# Minibinder mutations against a Pseudovibrio DUF7878 domain-containing protein

Target, a DUF7878 domain-containing protein from Pseudovibrio (possibly a single domain of it): MTTLRFEFERETSNDRNADLSALITAEGHLTIFFENKIVFNEANVLLGEFAIYAEAWLRKADKDGLLPFRYSSMDYEEEVILQTIPKDGMLALRSPWFNAEHNRDVQILPEEFFVALKKFVNAYLAEVPELKRLCPVLSSDL

Starting minibinder: PRRTRRREVRRRLVDLHDEAEASPGDAARREALEDRMKEIAEEYGWDDDASNLPSKGSLAAILLKSLE

Backbone model:
């Protein structure tokens, strides 16, 4: 049983187009499952932007598993859409778009968050390899 | 929590970026367009330094970095 899982569905494909801005702003549906229950279920997420945030965090978190994750989007006024808050060796996963009952109860091990987020990024970049090639943050080796 | 979209700001940043990418041989124009993108980032309270990805202004920082 996977404690945390990210799933996505991309909108209509413009994926062969080379413009970096189009790849970053590509929209889609993002679903997050915690203990097999949906805690985040949002359309119109900038999946390319989110993938870049996720990869940037993954590269740093390899050295510090308690590093907070913070995703904010230019498309929305909310300061943070999804974040982790380190506490007592765990990560509390928070979003203003979670059900209120979930915002305090989603706690995961740093390793579980890392693995789940890495699986998402790998799956996304497999579908949209041009993003990795064209985005400077993703194209560099660390 | 309410979802308030700022699509007009995103569109403006993207337009500036795309124009800069379409001007590879015009360093002065590219610099002017980059300066305008930085002005927008500052207007919305992003870090001028833009060195800490991801941040609140990460889309702007990613687009600016792609022009370097």
């Amino acid at each position: 049983m996977t404690t945390l899982r990210f799933e996505f569905e991309r909108e209509t494909s413009n994926d062969r187009n080379a413009d970096l801005s189009a790849l970053i702003t590509a929209e889609g549906h993002l679903t997050i499952f915690f203990e097999n229950k949906i805690v985040f279920n949002e359309a119109n997420v900038l999946l390319g932007e989110f993938a870049i945030y996720a990869e940037a965090w993954l590269r740093k978190a390899d050295k510090d598993g308690l590093l907070p994750f913070r995703y904010s989007s230019m498309d929305y006024e909310e300061e943070v859409i999804l974040q982790t808050i380190p506490k007592d060796g765990m990560l509390a996963l928070r979003s203003p778009w979670f059900n209120a009952e979930h915002n305090r109860d989603v706690q995961i091990l740093p390793e579980e968050f890392f693995v789940a987020l890495k699986k998402f990024v790998n799956a996304y970049l497999a579908e949209v390899p041009e993003l990795k090639r064209l985005c400077p943050v993703l194209s560099s080796d660390l | 929590p309410r979802r308030t979209r700022r699509r007009e700001v995103r569109r403006r940043l993207v337009d500036l970026h795309d124009e800069a990418e379409a001007s590879p041989g015009d360093a002065a124009r590219r610099e002017a367009l980059e300066d305008r993108m930085k002005e927008i980032a500052e207007e919305y309270g992003w870090d001028d330094d833009a060195s800490n990805l991801p941040s609140k202004g990460s889309l702007a920082a990613i687009l600016l970095k792609s022009l370097e």

All complexes were modelled, so the structures and binding outcomes are predictions, not measurements.

## Arg10Asn/Ser58His/Ser66Ala

Binder Arg10, in helix 1, formed salt bridges with target Glu27 and Asp75 and packed against Thr25. In helix 3, Ser58 rested on target Tyr53 and Ser66 grazed target Leu20.

With these mutations in place, the candidate was predicted to fall far below the running best, then the starting design. It had no reliable pose. Asparagine cannot replace arginine's charge, a plausible cost, although the mutations were not separated.

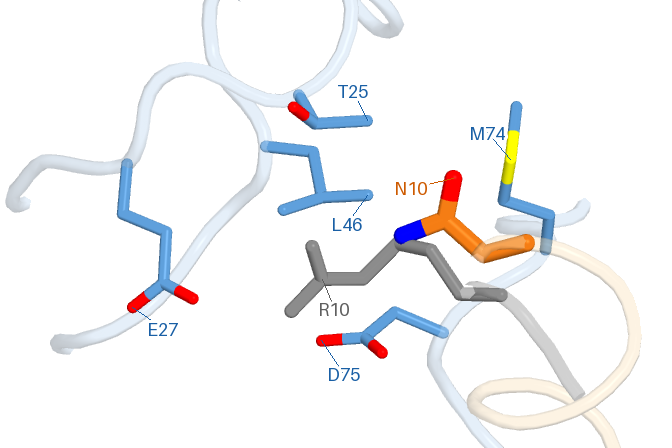
Arg10Asn near target Thr25, Glu27 and Asp75, with the old side chain gray, the new one orange and target residues blue. The close-ups each come from a single predicted structure, whose polar contacts are dashed; the text counts only contacts that most of the models share.

## Thr4Val/Leu13Ala/Lys56Gln

Binder Thr4, in the N-terminal loop, packed against target Glu77 and shared a backbone hydrogen bond with it. Leu13 in helix 1 lay on target Met74, while loop residue Lys56 brushed target Tyr53, Ser72, Met74 and Glu79.

The predicted effect on binding, judged against the running best, was a large reduction. The binder could not be placed with confidence. Losing a hydroxyl, nonpolar bulk or a positive charge could each have contributed.

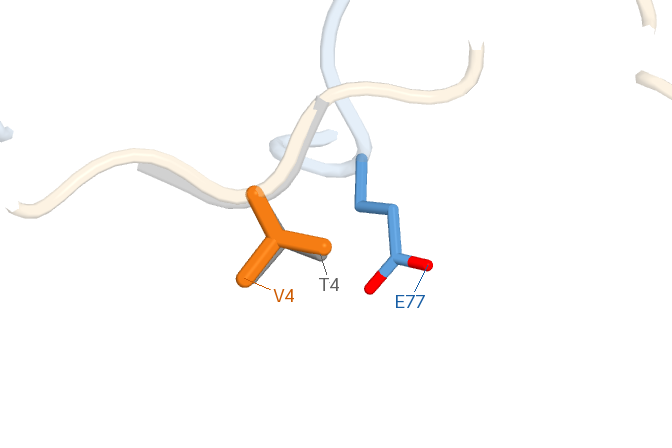
Thr4Val beside target Glu77.

## Leu59Asn

Binder Leu59, in helix 3, packed against target Ile24 and Met74.

The Leu59Asn variant, modelled with the target, appeared to be a weaker binder than the running best. No dependable pose emerged. A polar amide probably suited these nonpolar neighbours poorly, since burying it costs hydrogen bonds to water.

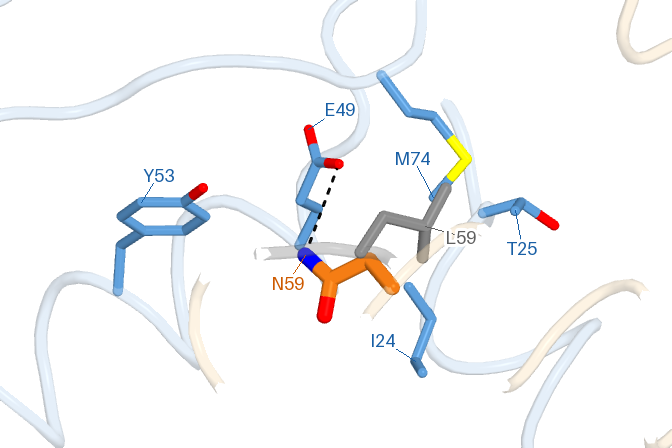
Leu59Asn among target Ile24, Thr25, Glu49, Tyr53 and Met74.

## Ser58Val

Binder Ser58 held its small, polar side chain against target Tyr53.

Computationally, the candidate carrying Ser58Val bound more favorably than the running best and replaced it. Val58 still packed on target Tyr53, and binder Leu59 gained target Glu49, while binder Pro1 and Leu13 lost target Trp97 and Met74, respectively. Valine likely offered a better nonpolar surface beside the aromatic ring.

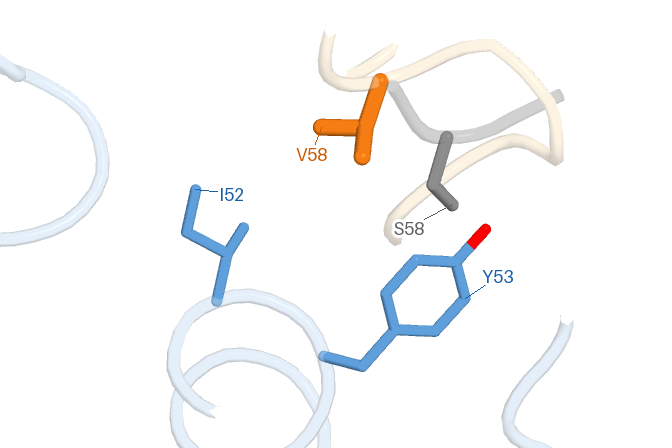
Ser58Val beside target Ile52 and Tyr53.

## His17Tyr/Asn52Ser/Leu63Asn

Binder His17 in helix 1 lightly touched target Ser21, as loop residue Asn52 did target Lys60. Leu63 in helix 3 packed against target Ser21 and Ile24.

With this set included, the binder was expected to trail the running best by a wide margin. Its placement was uncertain. Leu63Asn made the most engaged of these residues polar, so it was a natural suspect, though untested alone.

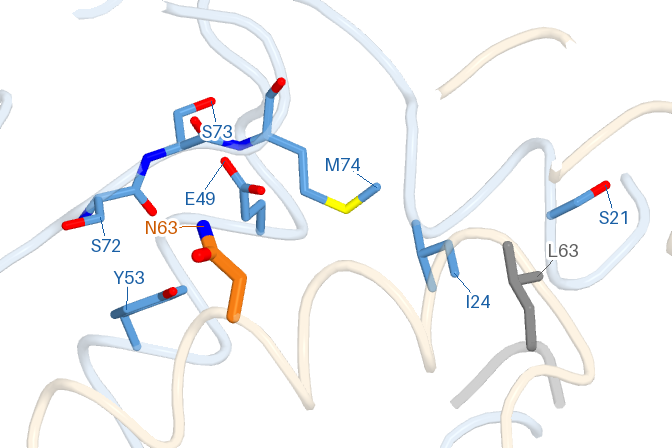
Leu63Asn near target Ser21 and Ile24, with the variant laid onto the earlier design's pose.

## Arg6Val

Binder Arg6, early in helix 1, lay along target loop residues Asp75, Tyr76 and Glu77.

With Arg6Val in place, the candidate greatly underperformed the running best in the predictions. The model settled on no trustworthy pose. Valine probably lacked the reach and charge to complement this acidic loop, and it also favors helices less than arginine does.

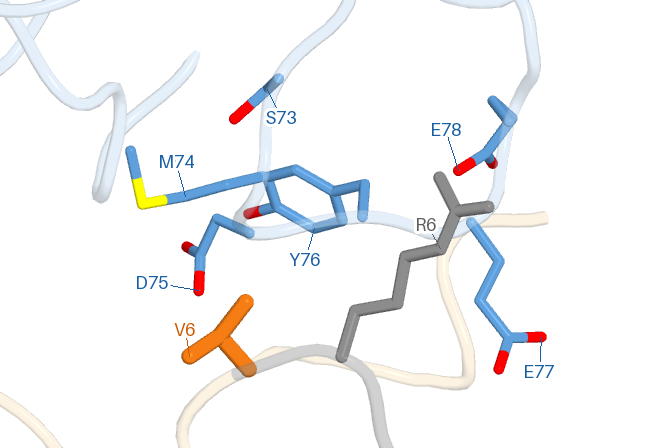
Arg6Val beside the target loop from Ser73 to Glu78.

## Ser55Glu

Binder Ser55, in the loop before helix 3, hydrogen-bonded through its backbone to target Tyr53.

The computed effect of Ser55Glu was a reduction in binding relative to the running best. The backbone of Glu55 bonded to target Ser72 instead. Target Met74 lost binder Arg10 and Trp46 but gained Leu13 and Tyr44. Added negative charge near a largely acidic site may have encouraged this rearrangement.

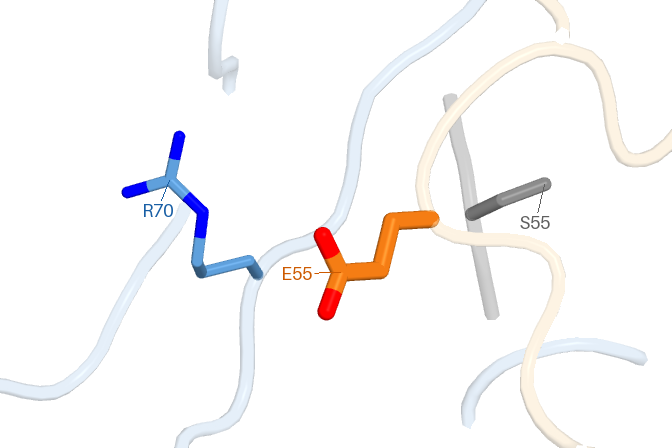
Ser55Glu near target Arg70, with the old binder laid onto the new pose.

## Arg3Tyr/Arg6His/Arg10Glu

Binder Arg3, in the N-terminal loop, packed on target Tyr76 and Trp97, and Arg6 followed target Asp75 to Glu77. Arg10 paired with target Glu27 and Asp75 and touched Thr25 and Met74.

In the model, this variant looked far weaker than the running best. It yielded no credible pose. The combined loss of positive charge was a likely cause, with Glu10 potentially repelling the carboxylates that arginine had attracted.

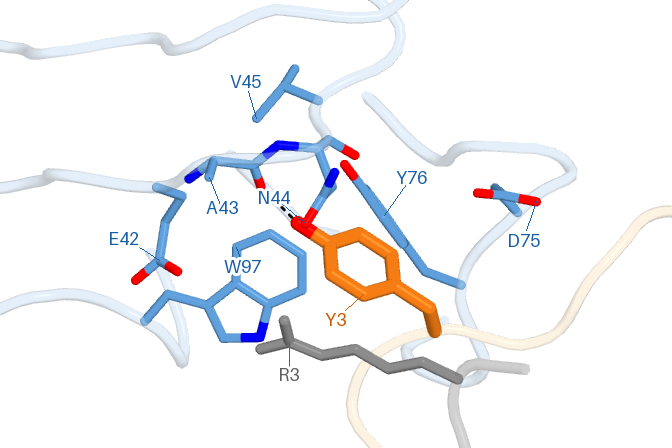
Arg3Tyr near target Glu42, Tyr76 and Trp97.

## Arg10His/Ser55Thr/Leu63Glu

Binder Arg10 bridged target Glu27 and Asp75, the Ser55 backbone bonded to target Tyr53, and Leu63 covered target Ser21 and Ile24.

Computationally, this candidate bound much less favorably than the running best. Its position on the target was unresolved. Histidine is shorter than arginine and mostly neutral, and glutamate is a poor partner for isoleucine, but neither could be singled out.

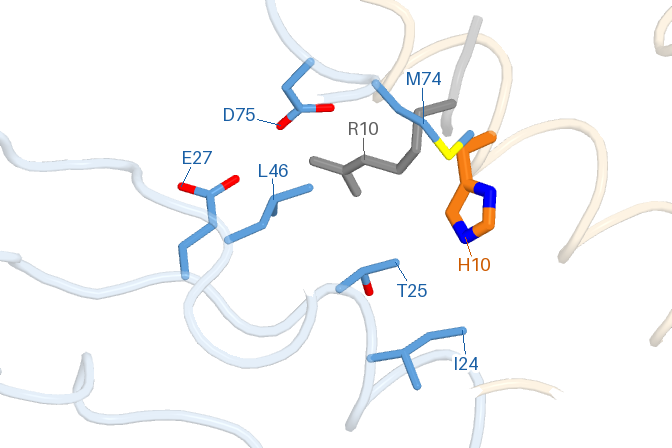
Arg10His near target Glu27, Met74 and Asp75, with the variant laid onto the earlier design's pose.

## Ser55Arg

Binder Ser55 still reached target Tyr53 through a backbone hydrogen bond.

With Ser55Arg included, the candidate was predicted to outbind the running best, and it was carried forward. Arg55 kept that bond. Elsewhere, binder Arg6 gained a salt bridge to target Glu77 while leaving Tyr76, binder Arg5 and Arg10 gained packing on target Asn44 and Asp75, and binder Ile62 lost target Val137. Attraction to the acidic site may have helped, but Arg55 formed no salt bridge itself.

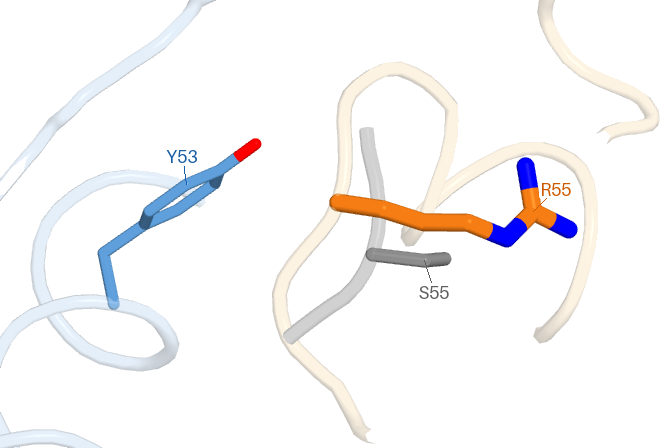
Ser55Arg beside target Tyr53.

## Val9Ala/Asp48Thr/Leu59Ile

Binder Val9 in helix 1 and Asp48 in a loop had no persistent target contacts. Leu59 packed against target Ile24, Glu49 and Met74.

With these mutations in place, the candidate was predicted to outperform the running best, and all were kept. Ile59 retained leucine's partners and added target Thr25, while Ala9 and Thr48 stayed off the target. Binder Arg11 gained a salt bridge to target Glu27, Arg10 reached target Leu46, and Thr4 released target Glu77. Isoleucine may have fitted better, but alanine's helix preference or the removal of a negative charge could also have contributed.

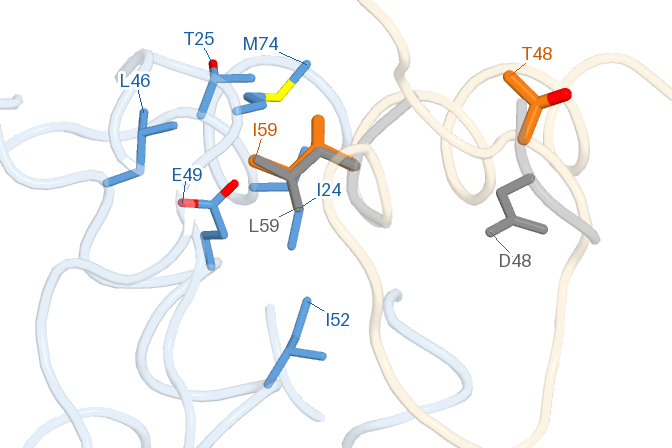
Leu59Ile and Asp48Thr, with target Ile24, Thr25, Glu49 and Met74 among the residues drawn.

## Ser23Asn

Binder Ser23 sat in a loop after helix 1, without lasting target contact.

The predicted effect of Ser23Asn was about neutral, and the running best was retained. Asn23 also stayed clear of the target, as might be expected of a polar swap away from the interface. Some distant contacts changed, including loss of the salt bridge from binder Arg11 to target Glu27, with little net consequence.

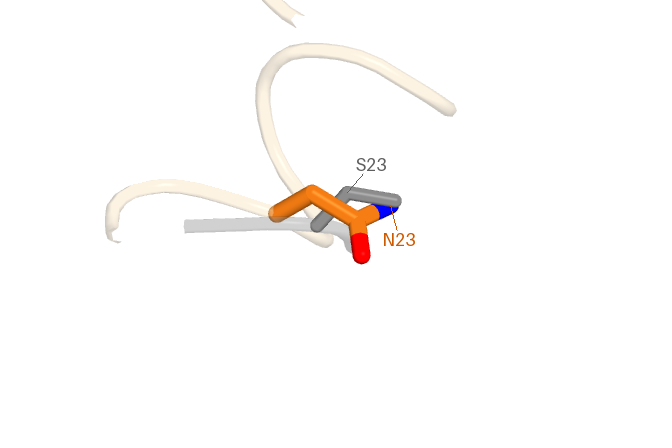
Ser23Asn, with no target residue close enough to draw.

## Ile59Met

Binder Ile59 nestled among target Ile24, Thr25, Glu49 and Met74.

Modelled in complex, the Ile59Met variant seemed a much weaker binder than the running best. Met59 traded target Thr25 for Ile52 and kept the other partners, a modest change for so large a drop. Nonpolar character alone was apparently insufficient, and the site may prefer a compact, branched side chain to a long, flexible one.

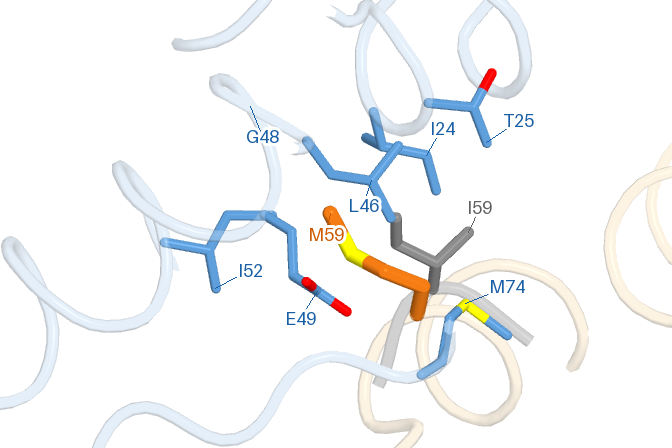
Ile59Met among target Ile24, Thr25, Glu49, Ile52 and Met74.

## Val14Ala

Binder Val14, in helix 1, only skimmed target Ser21 and Thr25.

Computationally, the candidate carrying Val14Ala bound comparably to the running best and was not adopted. Ala14 still grazed target Thr25, and binder Arg2 gained a salt bridge to target Glu42. Valine's extra bulk seemed to contribute little at this edge.

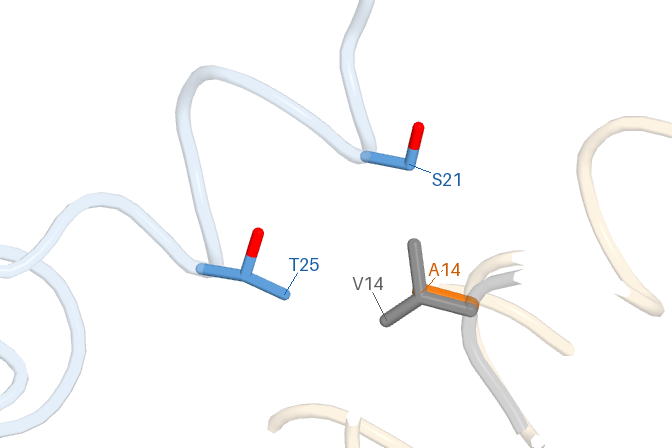
Val14Ala near target Ser21 and Thr25.

## Lys56Leu/Val58Gln/Ile59Thr

Binder Lys56 by now packed along target Ser72 to Met74, hydrogen-bonded to the backbones of Tyr76 and Glu78, and bonded through its own backbone to Tyr53. Val58 lay on target Ile52, and Ile59 on target Ile24, Thr25, Glu49 and Met74.

With this combination included, the binder was expected to fall well short of the running best. The pose shifted: Leu56 merely brushed target Ser21, Gln58 had no stable contact, and Thr59 kept only target Met74. Losing lysine's hydrogen bonds together with nonpolar packing probably unseated this region.

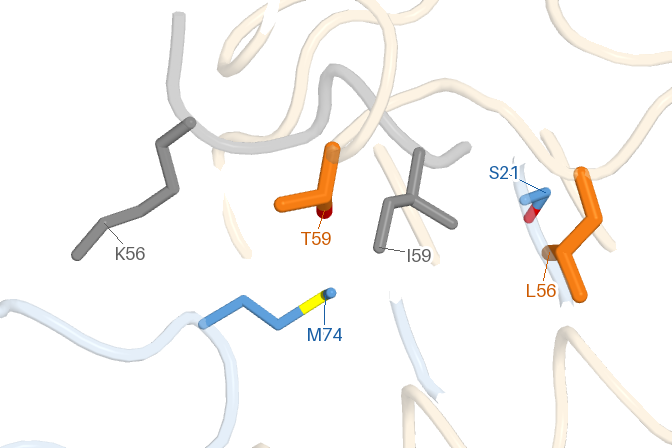
Lys56Leu and Ile59Thr near target Ser21 and Met74, with the old binder laid onto the new pose.

## Arg55Lys

Binder Arg55 made a backbone hydrogen bond to target Tyr53.

With Arg55Lys in place, the candidate underperformed the running best in the predictions. Lys55 preserved both the bond and the charge, so the contacts did not explain the decline. Positive charge alone seemed insufficient to account for arginine's advantage.

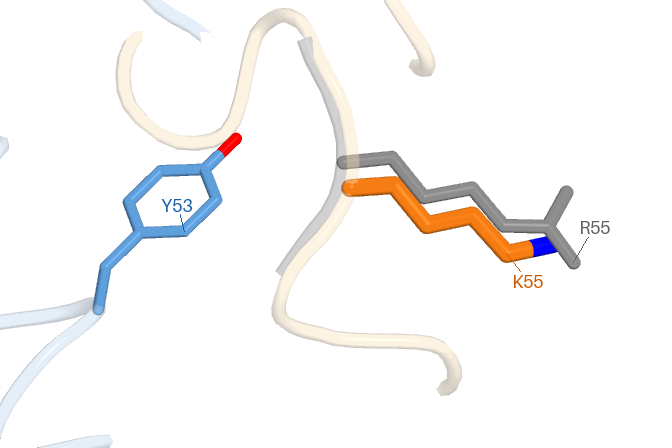
Arg55Lys beside target Tyr53.

## Arg7His

Binder Arg7, in helix 1, formed a salt bridge with target Glu27 and packed against Asp75.

The computed effect of Arg7His, judged against the running best, was a large reduction in binding. His7 touched and hydrogen-bonded to target Asp75 but lost Glu27. Binder Arg11 also lost target Glu27, although Arg3 picked it up, and binder Trp46 and Pro54 lost their respective bond to target Met74 and packing on Tyr53. Histidine was probably too short and too weakly charged to replace arginine.

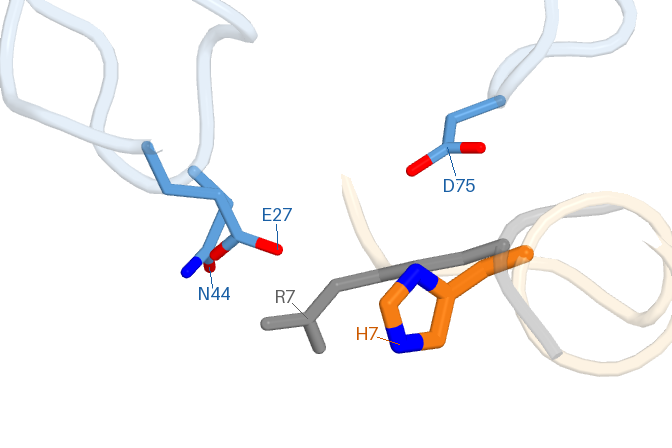
Arg7His near target Glu27, Asn44 and Asp75.

## Leu53Asp/Pro54Tyr/Val58Phe

In the binder's loop, Leu53 packed on target Lys60 and Pro54 on target Tyr53 and Ala56. Val58 contacted target Ile52.

The modelled variant appeared far weaker as a binder than the running best. Asp53 had no consistent contact, while Tyr54 and Phe58 both touched target Tyr53 and reached Val137. Binder Lys56 lost its backbone bond to target Tyr53, and Ile59 lost target Thr25. The larger rings may have displaced these neighbours, though losing proline's rigidity or leucine's packing could also have mattered.

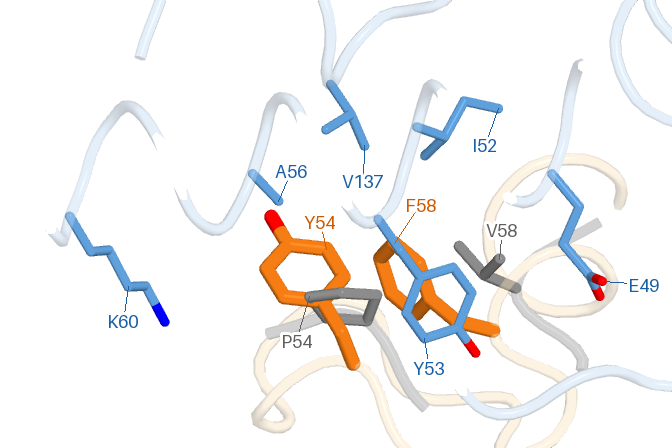
Pro54Tyr and Val58Phe near target Ile52, Tyr53, Ala56 and Val137.

## The final design

The overall best carried Val9Ala/Asp48Thr/Ser55Arg/Ser58Val/Leu59Ile. It had a confidently modelled interface and was predicted to bind far better than the starting design.

Final sequence: PRRTRRREARRRLVDLHDEAEASPGDAARREALEDRMKEIAEEYGWDTDASNLPRKGVIAAILLKSLE

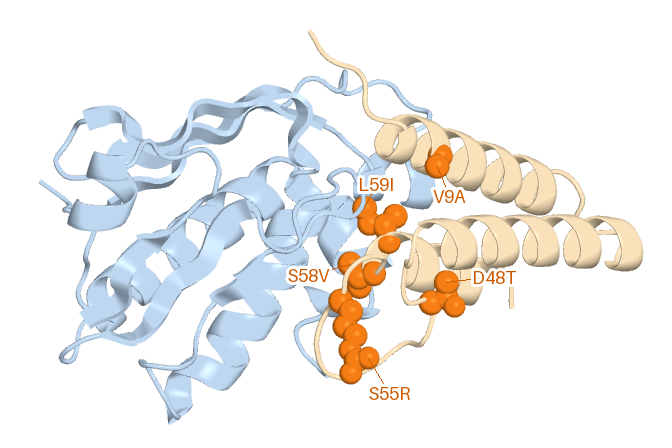
The final complex, with the target pale blue, the binder pale orange and side chains that differ from the start as orange spheres.

## What this target wants from a binder

The predictions favor long, positive side chains on helix 1. Binder Arg7, Arg10 and Arg11 paired with target Glu27, Arg10 also engaged Asp75, and Arg6 lined target Asp75 to Glu77. Single mutations supported arginine at positions 6 and 7, whereas position 10 was only changed in combinations.

On helix 3, they favor compact nonpolar residues: binder Val58 against target Ile52, Ile59 among target Ile24, Thr25, Glu49 and Met74, and Leu63 against target Leu20, Ser21 and Ile24. In the binder's loop, Trp46 and Lys56 supplied packing and hydrogen bonds around target Met74, and Pro54 rested on target Tyr53. Arginine was preferred at position 55, for reasons the contacts left open. Binder positions 14 and 23 tolerated the mild changes tried.

The predictions disfavor shortening or neutralizing Arg6 or Arg7, glutamate or lysine at position 55, and asparagine or methionine at 59. Less certainly, because the mutations came in groups, they also disfavor replacing Arg10 or Lys56, polar residues at 58 or 63, and aromatic rings at 54 and 58.